Side-chain edits in a nanobody designed against a bacterial DUF5615 domain-containing protein

Target, DUF5615 domain-containing protein: MFNHKIPALYLNENIPIRLVHILSLDGIEAVHTVEAGNRGVTDQFQLEYAVDRGCILVTHNRRDFRQLHAEWMQEGRSHYGILVMSHDEPENLAERIRRFFKDIYPTLTPPFCESPPA

Starting nanobody, numbered sequentially along the chain: QVKLEESGGGLVQAGGSLRLSCAASERTSSIYAMAWFRQAPGAEREFVAVIRWSDGSTYYADSVKGRFTISRDNAKVTVYLQMNNLKREDTAVYFCAVLELDLSPGSFFLYDYWGQGTQVTVSS

Predicted starting complex, target first:
Amino acid sequence: MFNHKIPALYLNENIPIRLVHILSLDGIEAVHTVEAGNRGVTDQFQLEYAVDRGCILVTHNRRDFRQLHAEWMQEGRSHYGILVMSHDEPENLAERIRRFFKDIYPTLTPPFCESPPA
Amino acid sequence: QVKLEESGGGLVQAGGSLRLSCAASERTSSIYAMAWFRQAPGAEREFVAVIRWSDGSTYYADSVKGRFTISRDNAKVTVYLQMNNLKREDTAVYFCAVLELDLSPGSFFLYDYWGQGTQVTVSS
């Protein structure tokens, strides 16, 4: 268990769906695009969906989500975070996520974990 | 796109030392951290060490604490792993990773790059 509150994850469509189960064993809540019924919708919709549910969005797609992030910042919009991960086996992705929440996410929290105003 | 080139792996006797290097191919101001992971045959990938780029803070897996030291050279955009008192259980492919962060008020965009790995083999 983590010694701080962590947000849930919204896993984009190319992330292995088995990762949802592996993360649940660590107490990390995740919803996959397929489970949400959002296969094939735009990246804009996916990020909006994650924000509506207070989730960090997880994806393999650096280029498209980097561009979307930049557009949202120019528009004065906010999100709970986008985590881009290179491809890996689900077990390795889970370990990388555990280390992110243990060692990296807390260093982001003071200026960062304040939720955007509703 | 950033490319990572690991070097310094090889065969070493138990109790010996090796120094791994990992150089990023491009200079970038958005590097948040660089890290080492390892993977032994038939095992899952395991965290080894991380250095945060802004302040040089370091964190280690318990299994290597006191024996391994992560350090950096900002000018070369290079991270090092000094491995001392090596043991057979340290045998693995060692992977370098870079974490890049775009931080904005209330939002973050974080992404990683990984190297191809360098083999470390510790013999009895």

All structures and outcomes are computational predictions, and no effect on binding has been measured experimentally.

The first mutant, Leu110→Thr, ranks far lower than the starting nanobody, which remains the working design. In CDR3, Leu110 packs against target Leu83 while its backbone hydrogen-bonds to the strand residues Ile82 and Val84. The mutant cannot be placed reliably on the target, perhaps because the shorter, more polar threonine covers this hydrophobic strand poorly.

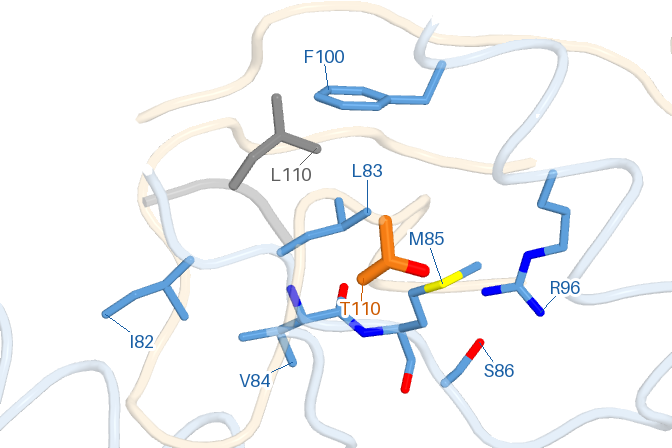
Leu110→Thr is overlaid on the earlier pose near target Ile82, Leu83 and Val84, with the old side chain gray, the new one orange and target residues blue. Here and below, any dashes link polar atoms that lie close in one sampled model; some don't hold up in repeat predictions, and the text doesn't count them.

Arg52→Gly/Phe109→Asp has a strongly negative predicted effect and is discarded. Arg52 in CDR2 rests on target Thr107, and Phe109 in CDR3 lies against target Phe65, Arg66, His69, Ile82 and Val84. No dependable binding mode emerges. Removing one side chain could contribute, as could putting a charge among largely nonpolar neighbors.

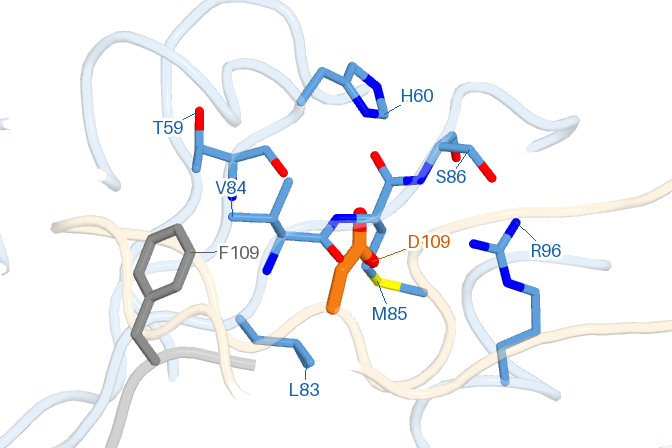
Phe109→Asp is superimposed on the earlier pose, with target Leu83, Val84 and Met85.

Arg52→Phe/Phe109→Leu ranks higher and becomes the working design. Phe52 keeps the contact with target Thr107 and adds Ile104, a hydrophobic partner suited to its ring. Leu109 retains target Arg66, His69 and Ile82 but gives up Phe65 and Val84. Position 109 thus appears not to need an aromatic residue, although neither edit can be credited alone.

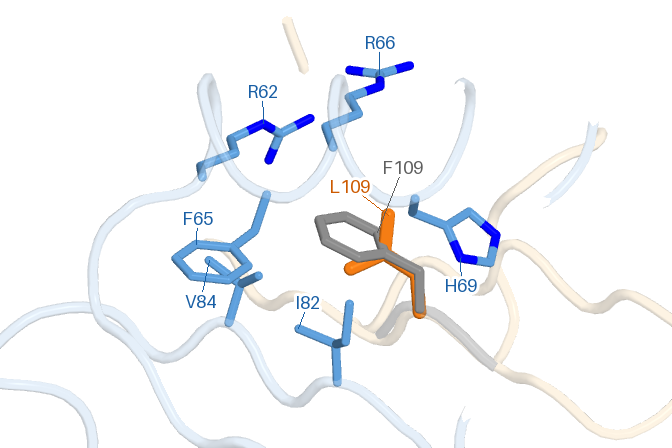
Phe109→Leu is shown with target Phe65, Arg66, His69 and Ile82.

For Ser107→Val/Phe108→Tyr, the predicted effect is strongly negative, and its pose is uncertain. In the working design, Ser107 of CDR3 touches target Met73 and His79 and hydrogen-bonds to the His79 backbone. Phe108 sits among target Ile56, Gly81, Phe100, Tyr105 and Leu108. Valine cannot form the serine's bond, and tyrosine's hydroxyl may fit badly in that mostly nonpolar pocket.

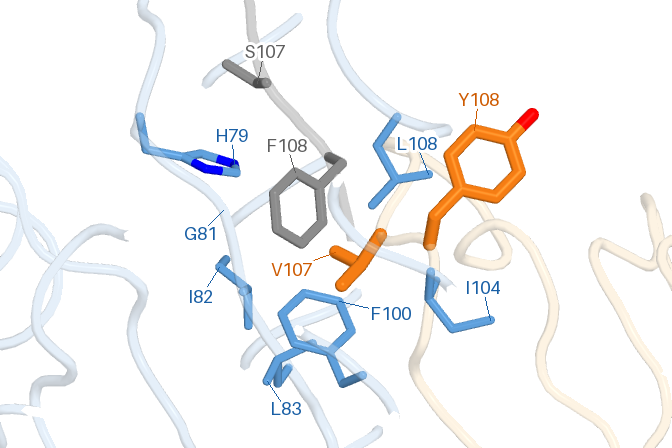
Ser107→Val/Phe108→Tyr is overlaid on the earlier pose near target His79, Gly81 and Phe100.

Phe108→Leu/Asp112→Glu ranks far lower, with no trustworthy model of the complex. Leucine may underfill the pocket that holds Phe108. Asp112, further along CDR3, hydrogen-bonds to target Val84 and Ser86 and forms a salt bridge with Arg96. Glutamate keeps the charge, but its extra length could disturb this arrangement.

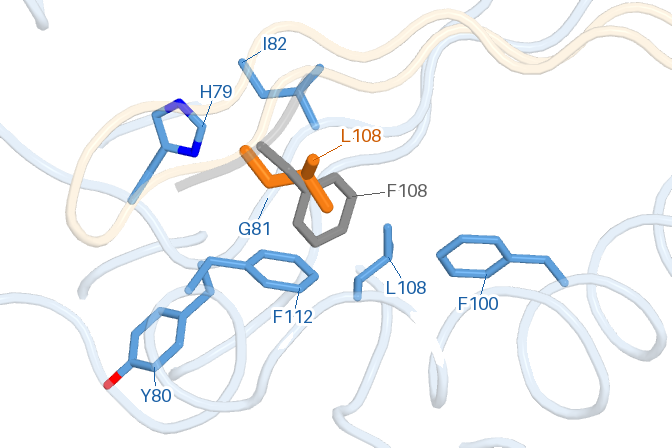
Phe108→Leu is shown with target Gly81, Ile82, Phe100 and Leu108.

Tyr32→Phe/Ser104→Arg leaves the ranking essentially unchanged and is not adopted. In CDR1, Phe32 still packs on target Ile104 but lacks the tyrosine's hydrogen bonds to Thr107 and its contact with Leu108. In CDR3, Arg104 touches target Met73 as serine does. New hydrogen bonds from binder Asp102 to target His69 and binder Tyr113 to target Arg66 may offset the losses.

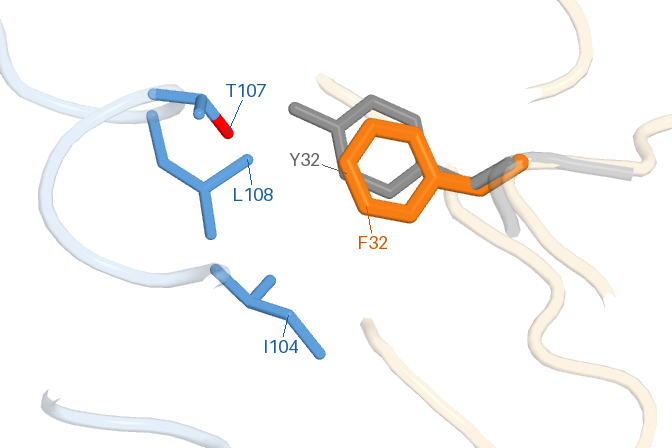
Tyr32→Phe is shown with target Ile104, Thr107 and Leu108.

Ser107→Lys ranks far below the working design and yields no convincing pose. This single edit isolates the sensitivity of position 107. A long, charged side chain probably cannot reproduce the close fit of serine against target Met73 or its hydrogen bond to the His79 backbone.

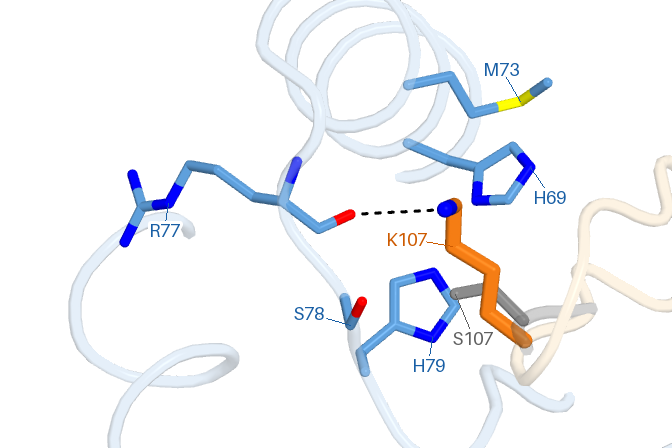
Ser107→Lys is shown with target His69, Met73 and His79.

With Ser104→Phe/Ser107→Phe, the predicted effect is again strongly negative, and the nanobody's placement is unresolved. Both serines border target Met73, and rings might crowd that spot. Since a large residue at binder position 104 is tolerated in an earlier mutant, position 107 is the likelier cause.

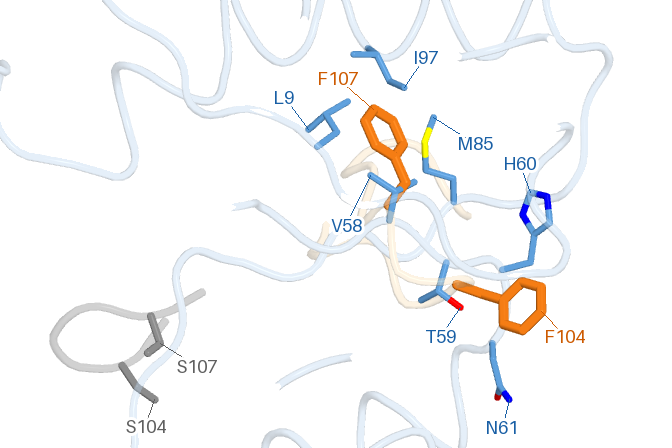
Ser104→Phe/Ser107→Phe is superimposed on the earlier pose, with target Val58, Thr59, His60 and Met85.

Tyr32→Ile/Ser107→Arg ranks far lower and has no reliable pose. Isoleucine lacks the ring and hydroxyl with which Tyr32 engages target Ile104, Thr107 and Leu108. Arginine resembles lysine at binder position 107, so that edit might suffice to explain the result.

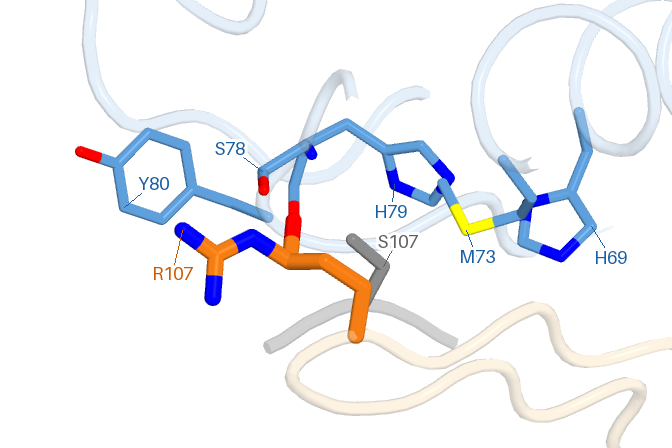
Ser107→Arg is shown with target Met73, Ser78 and His79.

The predicted effect of Phe108→Ile/Leu109→Asp is strongly negative, and the mutant finds no well-defined position on the target. Isoleucine offers less surface to the pocket around target Phe100, while aspartate replaces a hydrophobic contact with target Ile82. The nearby target Arg66 apparently does not make up for these changes by attracting the new charge.

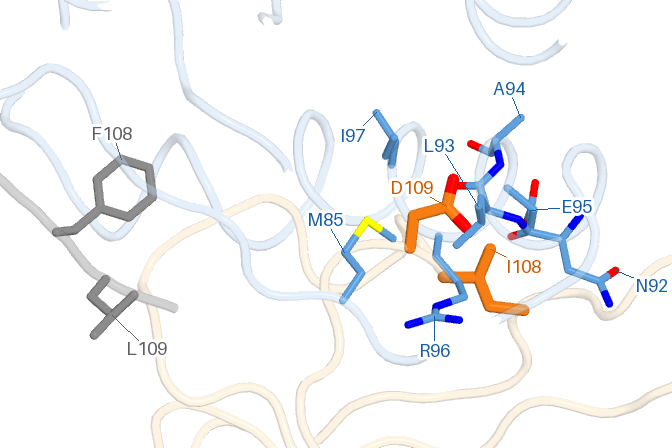
Phe108→Ile/Leu109→Asp is overlaid on the earlier pose, with target Met85, Leu93, Arg96 and Ile97.

Ser104→Ile/Ser107→Ala ranks lower, though less drastically. Ile104 keeps the contact with target Met73. Ala107 still touches target His79 but loses Met73 and the hydrogen bond, while binder Gly106 gains a backbone bond to His79. A small residue at 107 seems to preserve the pose, and the missing hydroxyl may account for the decline.

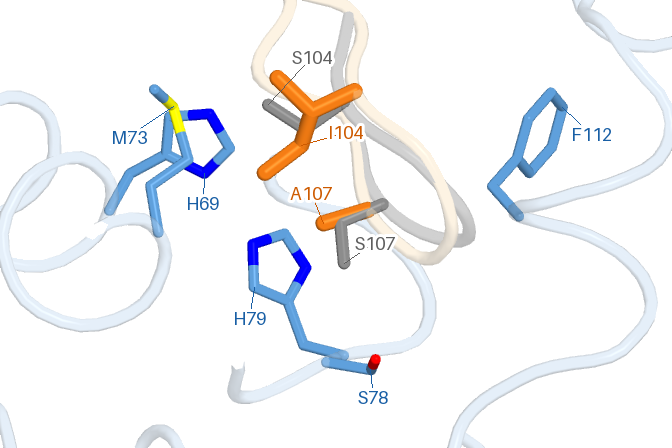
Ser104→Ile/Ser107→Ala is shown with target His69, Met73 and His79.

Tyr32→Asn/Tyr111→Trp ranks far lower. Asn32 makes no persistent contact, giving up target Ile104, Thr107 and Leu108. In CDR3, Trp111 keeps target Val84 but trades Arg62 for Arg66, and binder Asp112 gains packing on target Met85. The lost CDR1 contacts are a plausible cause, although the bulk of tryptophan may also matter.

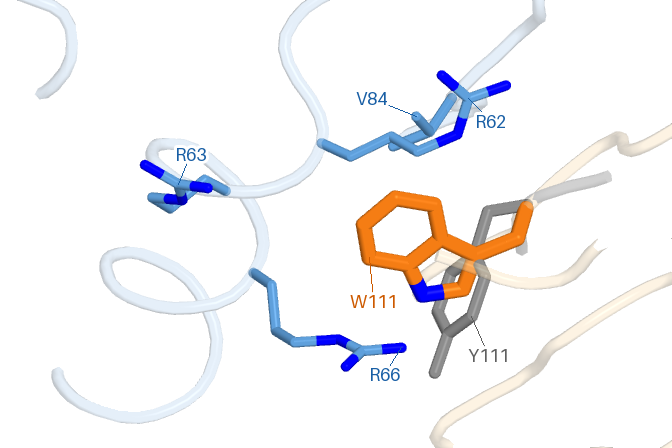
Tyr111→Trp is shown with target Arg62, Arg66 and Val84.

Phe52→Arg/Pro105→Lys has a roughly neutral predicted effect, so the working design is unchanged. The restored Arg52 loses target Ile104 and only grazes Thr107. In CDR3, Pro105 brushes target Ser78, whereas lysine has no stable partner, and binder Tyr113 gains a hydrogen bond to target Arg66. Either Phe52 contributes little or the other changes mask its loss.

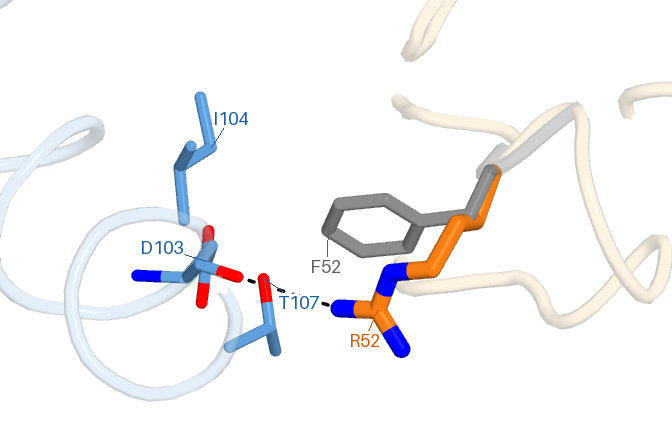
Phe52→Arg is shown with target Asp103, Ile104 and Thr107.

Tyr32→Asp/Ser104→Thr ranks far lower, and the complex cannot be modeled with confidence. Threonine is a modest change beside target Met73. Aspartate seems more disruptive, since it replaces a ring with a charge next to the hydrophobic target residues Ile104 and Leu108.

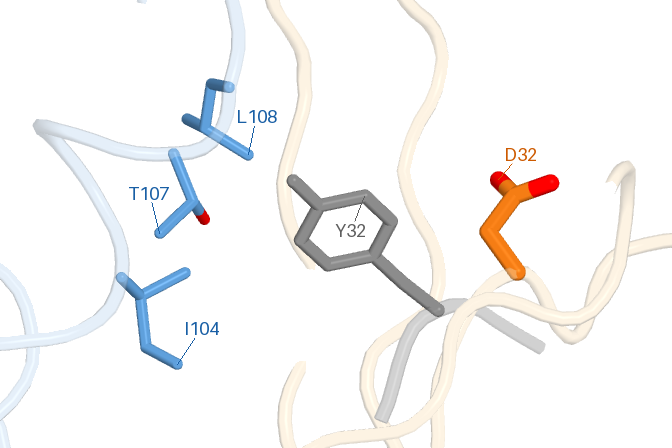
Tyr32→Asp is shown with target Ile104, Thr107 and Leu108.

For Glu100→Gln/Tyr111→Ile, the predicted effect is positive, and both CDR3 edits are carried forward. Glu100 has no lasting contact, but the neutral Gln100 hydrogen-bonds to target Arg66. Ile111 preserves packing on target Arg62 and Val84 with less bulk, which may leave room around Arg66. Binder Tyr113 now also bonds to that arginine, and binder Asp112 packs on target Met85. Framework residues Glu44 and Arg45 lose packing on target Glu91 and Asn92, respectively. The two edits' contributions cannot be separated.

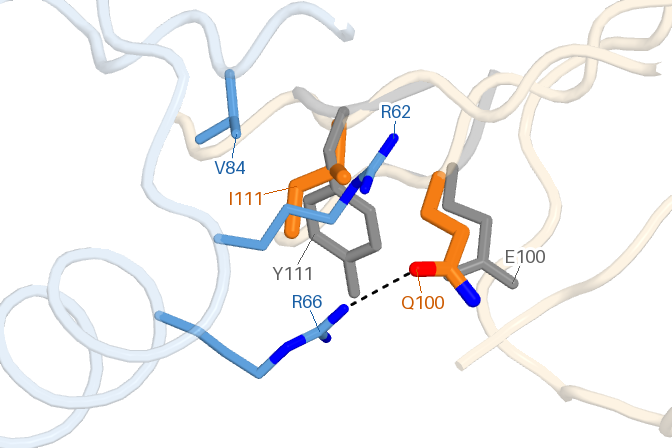
Glu100→Gln/Tyr111→Ile is shown with target Arg62, Arg66 and Val84.

Phe52→Asp/Tyr113→His ranks far below this new working design. Asp52 disengages from target Ile104 and Thr107, and its charge may be unwelcome near target Asp103. His113 in CDR3 still packs on target Arg62 but lacks the hydrogen bond to Arg66. Binder Leu99 also loses target Ile104, and binder Trp114 its bond to target Ser86, suggesting a wider loosening.

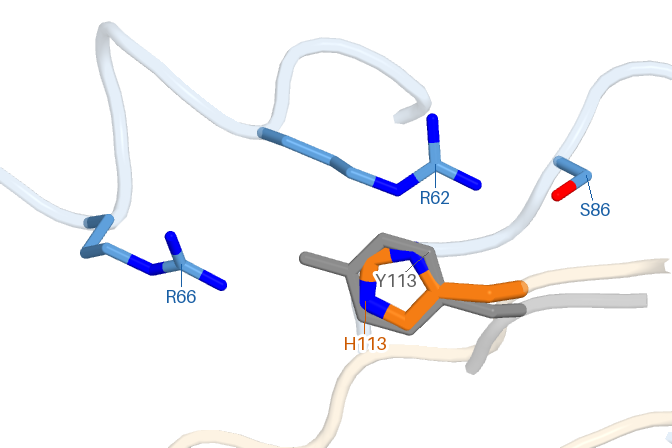
Tyr113→His is shown with target Arg62, Arg66 and Ser86.

Pro105→Gly ranks higher and is kept. Neither residue has a consistent contact with the target, so local packing does not explain the gain. Glycine may let CDR3 settle more easily than the rigid proline does. Elsewhere, framework Arg45 regains its packing on target Asn92.

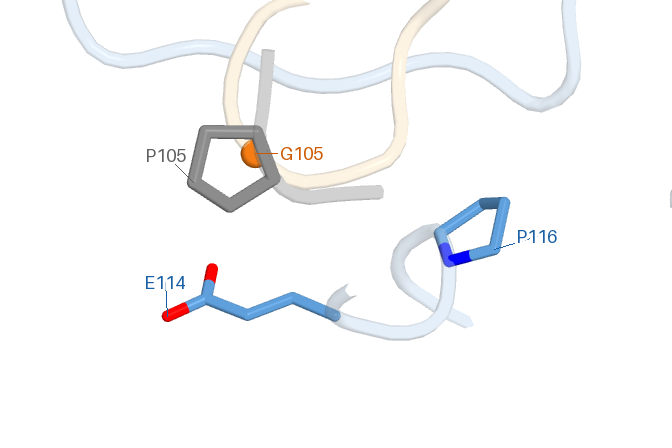
Pro105→Gly is shown with target Glu114 and Pro116.

The best design carries Arg52→Phe/Glu100→Gln/Pro105→Gly/Phe109→Leu/Tyr111→Ile, ranks far higher than the start and has a confidently predicted interface.

Final nanobody: QVKLEESGGGLVQAGGSLRLSCAASERTSSIYAMAWFRQAPGAEREFVAVIFWSDGSTYYADSVKGRFTISRDNAKVTVYLQMNNLKREDTAVYFCAVLQLDLSGGSFLLIDYWGQGTQVTVSS

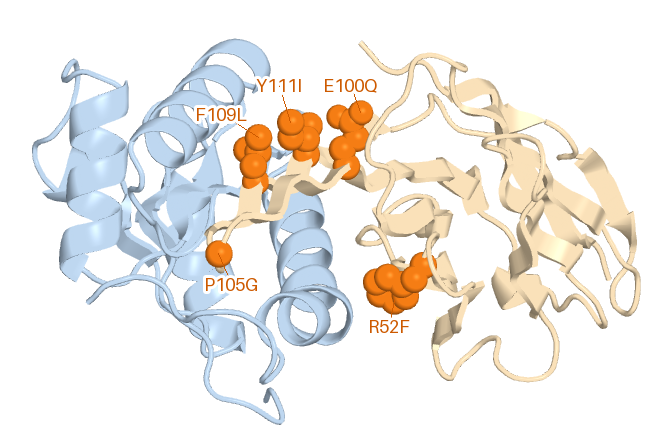
The final complex shows the target in pale blue, the binder in pale orange and the side chains that differ from the start as orange spheres.

The predictions favor a CDR3 that pairs its backbone with the target's Ile82–Val84 strand through binder positions 108, 110 and 112. Single edits support a hydrophobic leucine over threonine at 110, a small serine over lysine at 107, and glycine over proline at 105. Paired edits give less direct support for phenylalanine at 108 in the pocket around target Phe100, and for aspartate at 112 beside target Ser86 and Arg96. They also favor moderately sized aliphatic residues at 109 and 111, with Gln100 and Tyr113 of the binder hydrogen-bonding to target Arg66. The helical patch at target Ile104, Thr107 and Leu108 appears to prefer an aromatic residue at binder position 32 and accepts phenylalanine or arginine at 52, while binder position 104 seems comparatively tolerant. The predictions argue against enlarging the residue at 107 or replacing Phe108, and against aspartate at 32, 52 or 109, although those aspartates are only examined alongside another edit.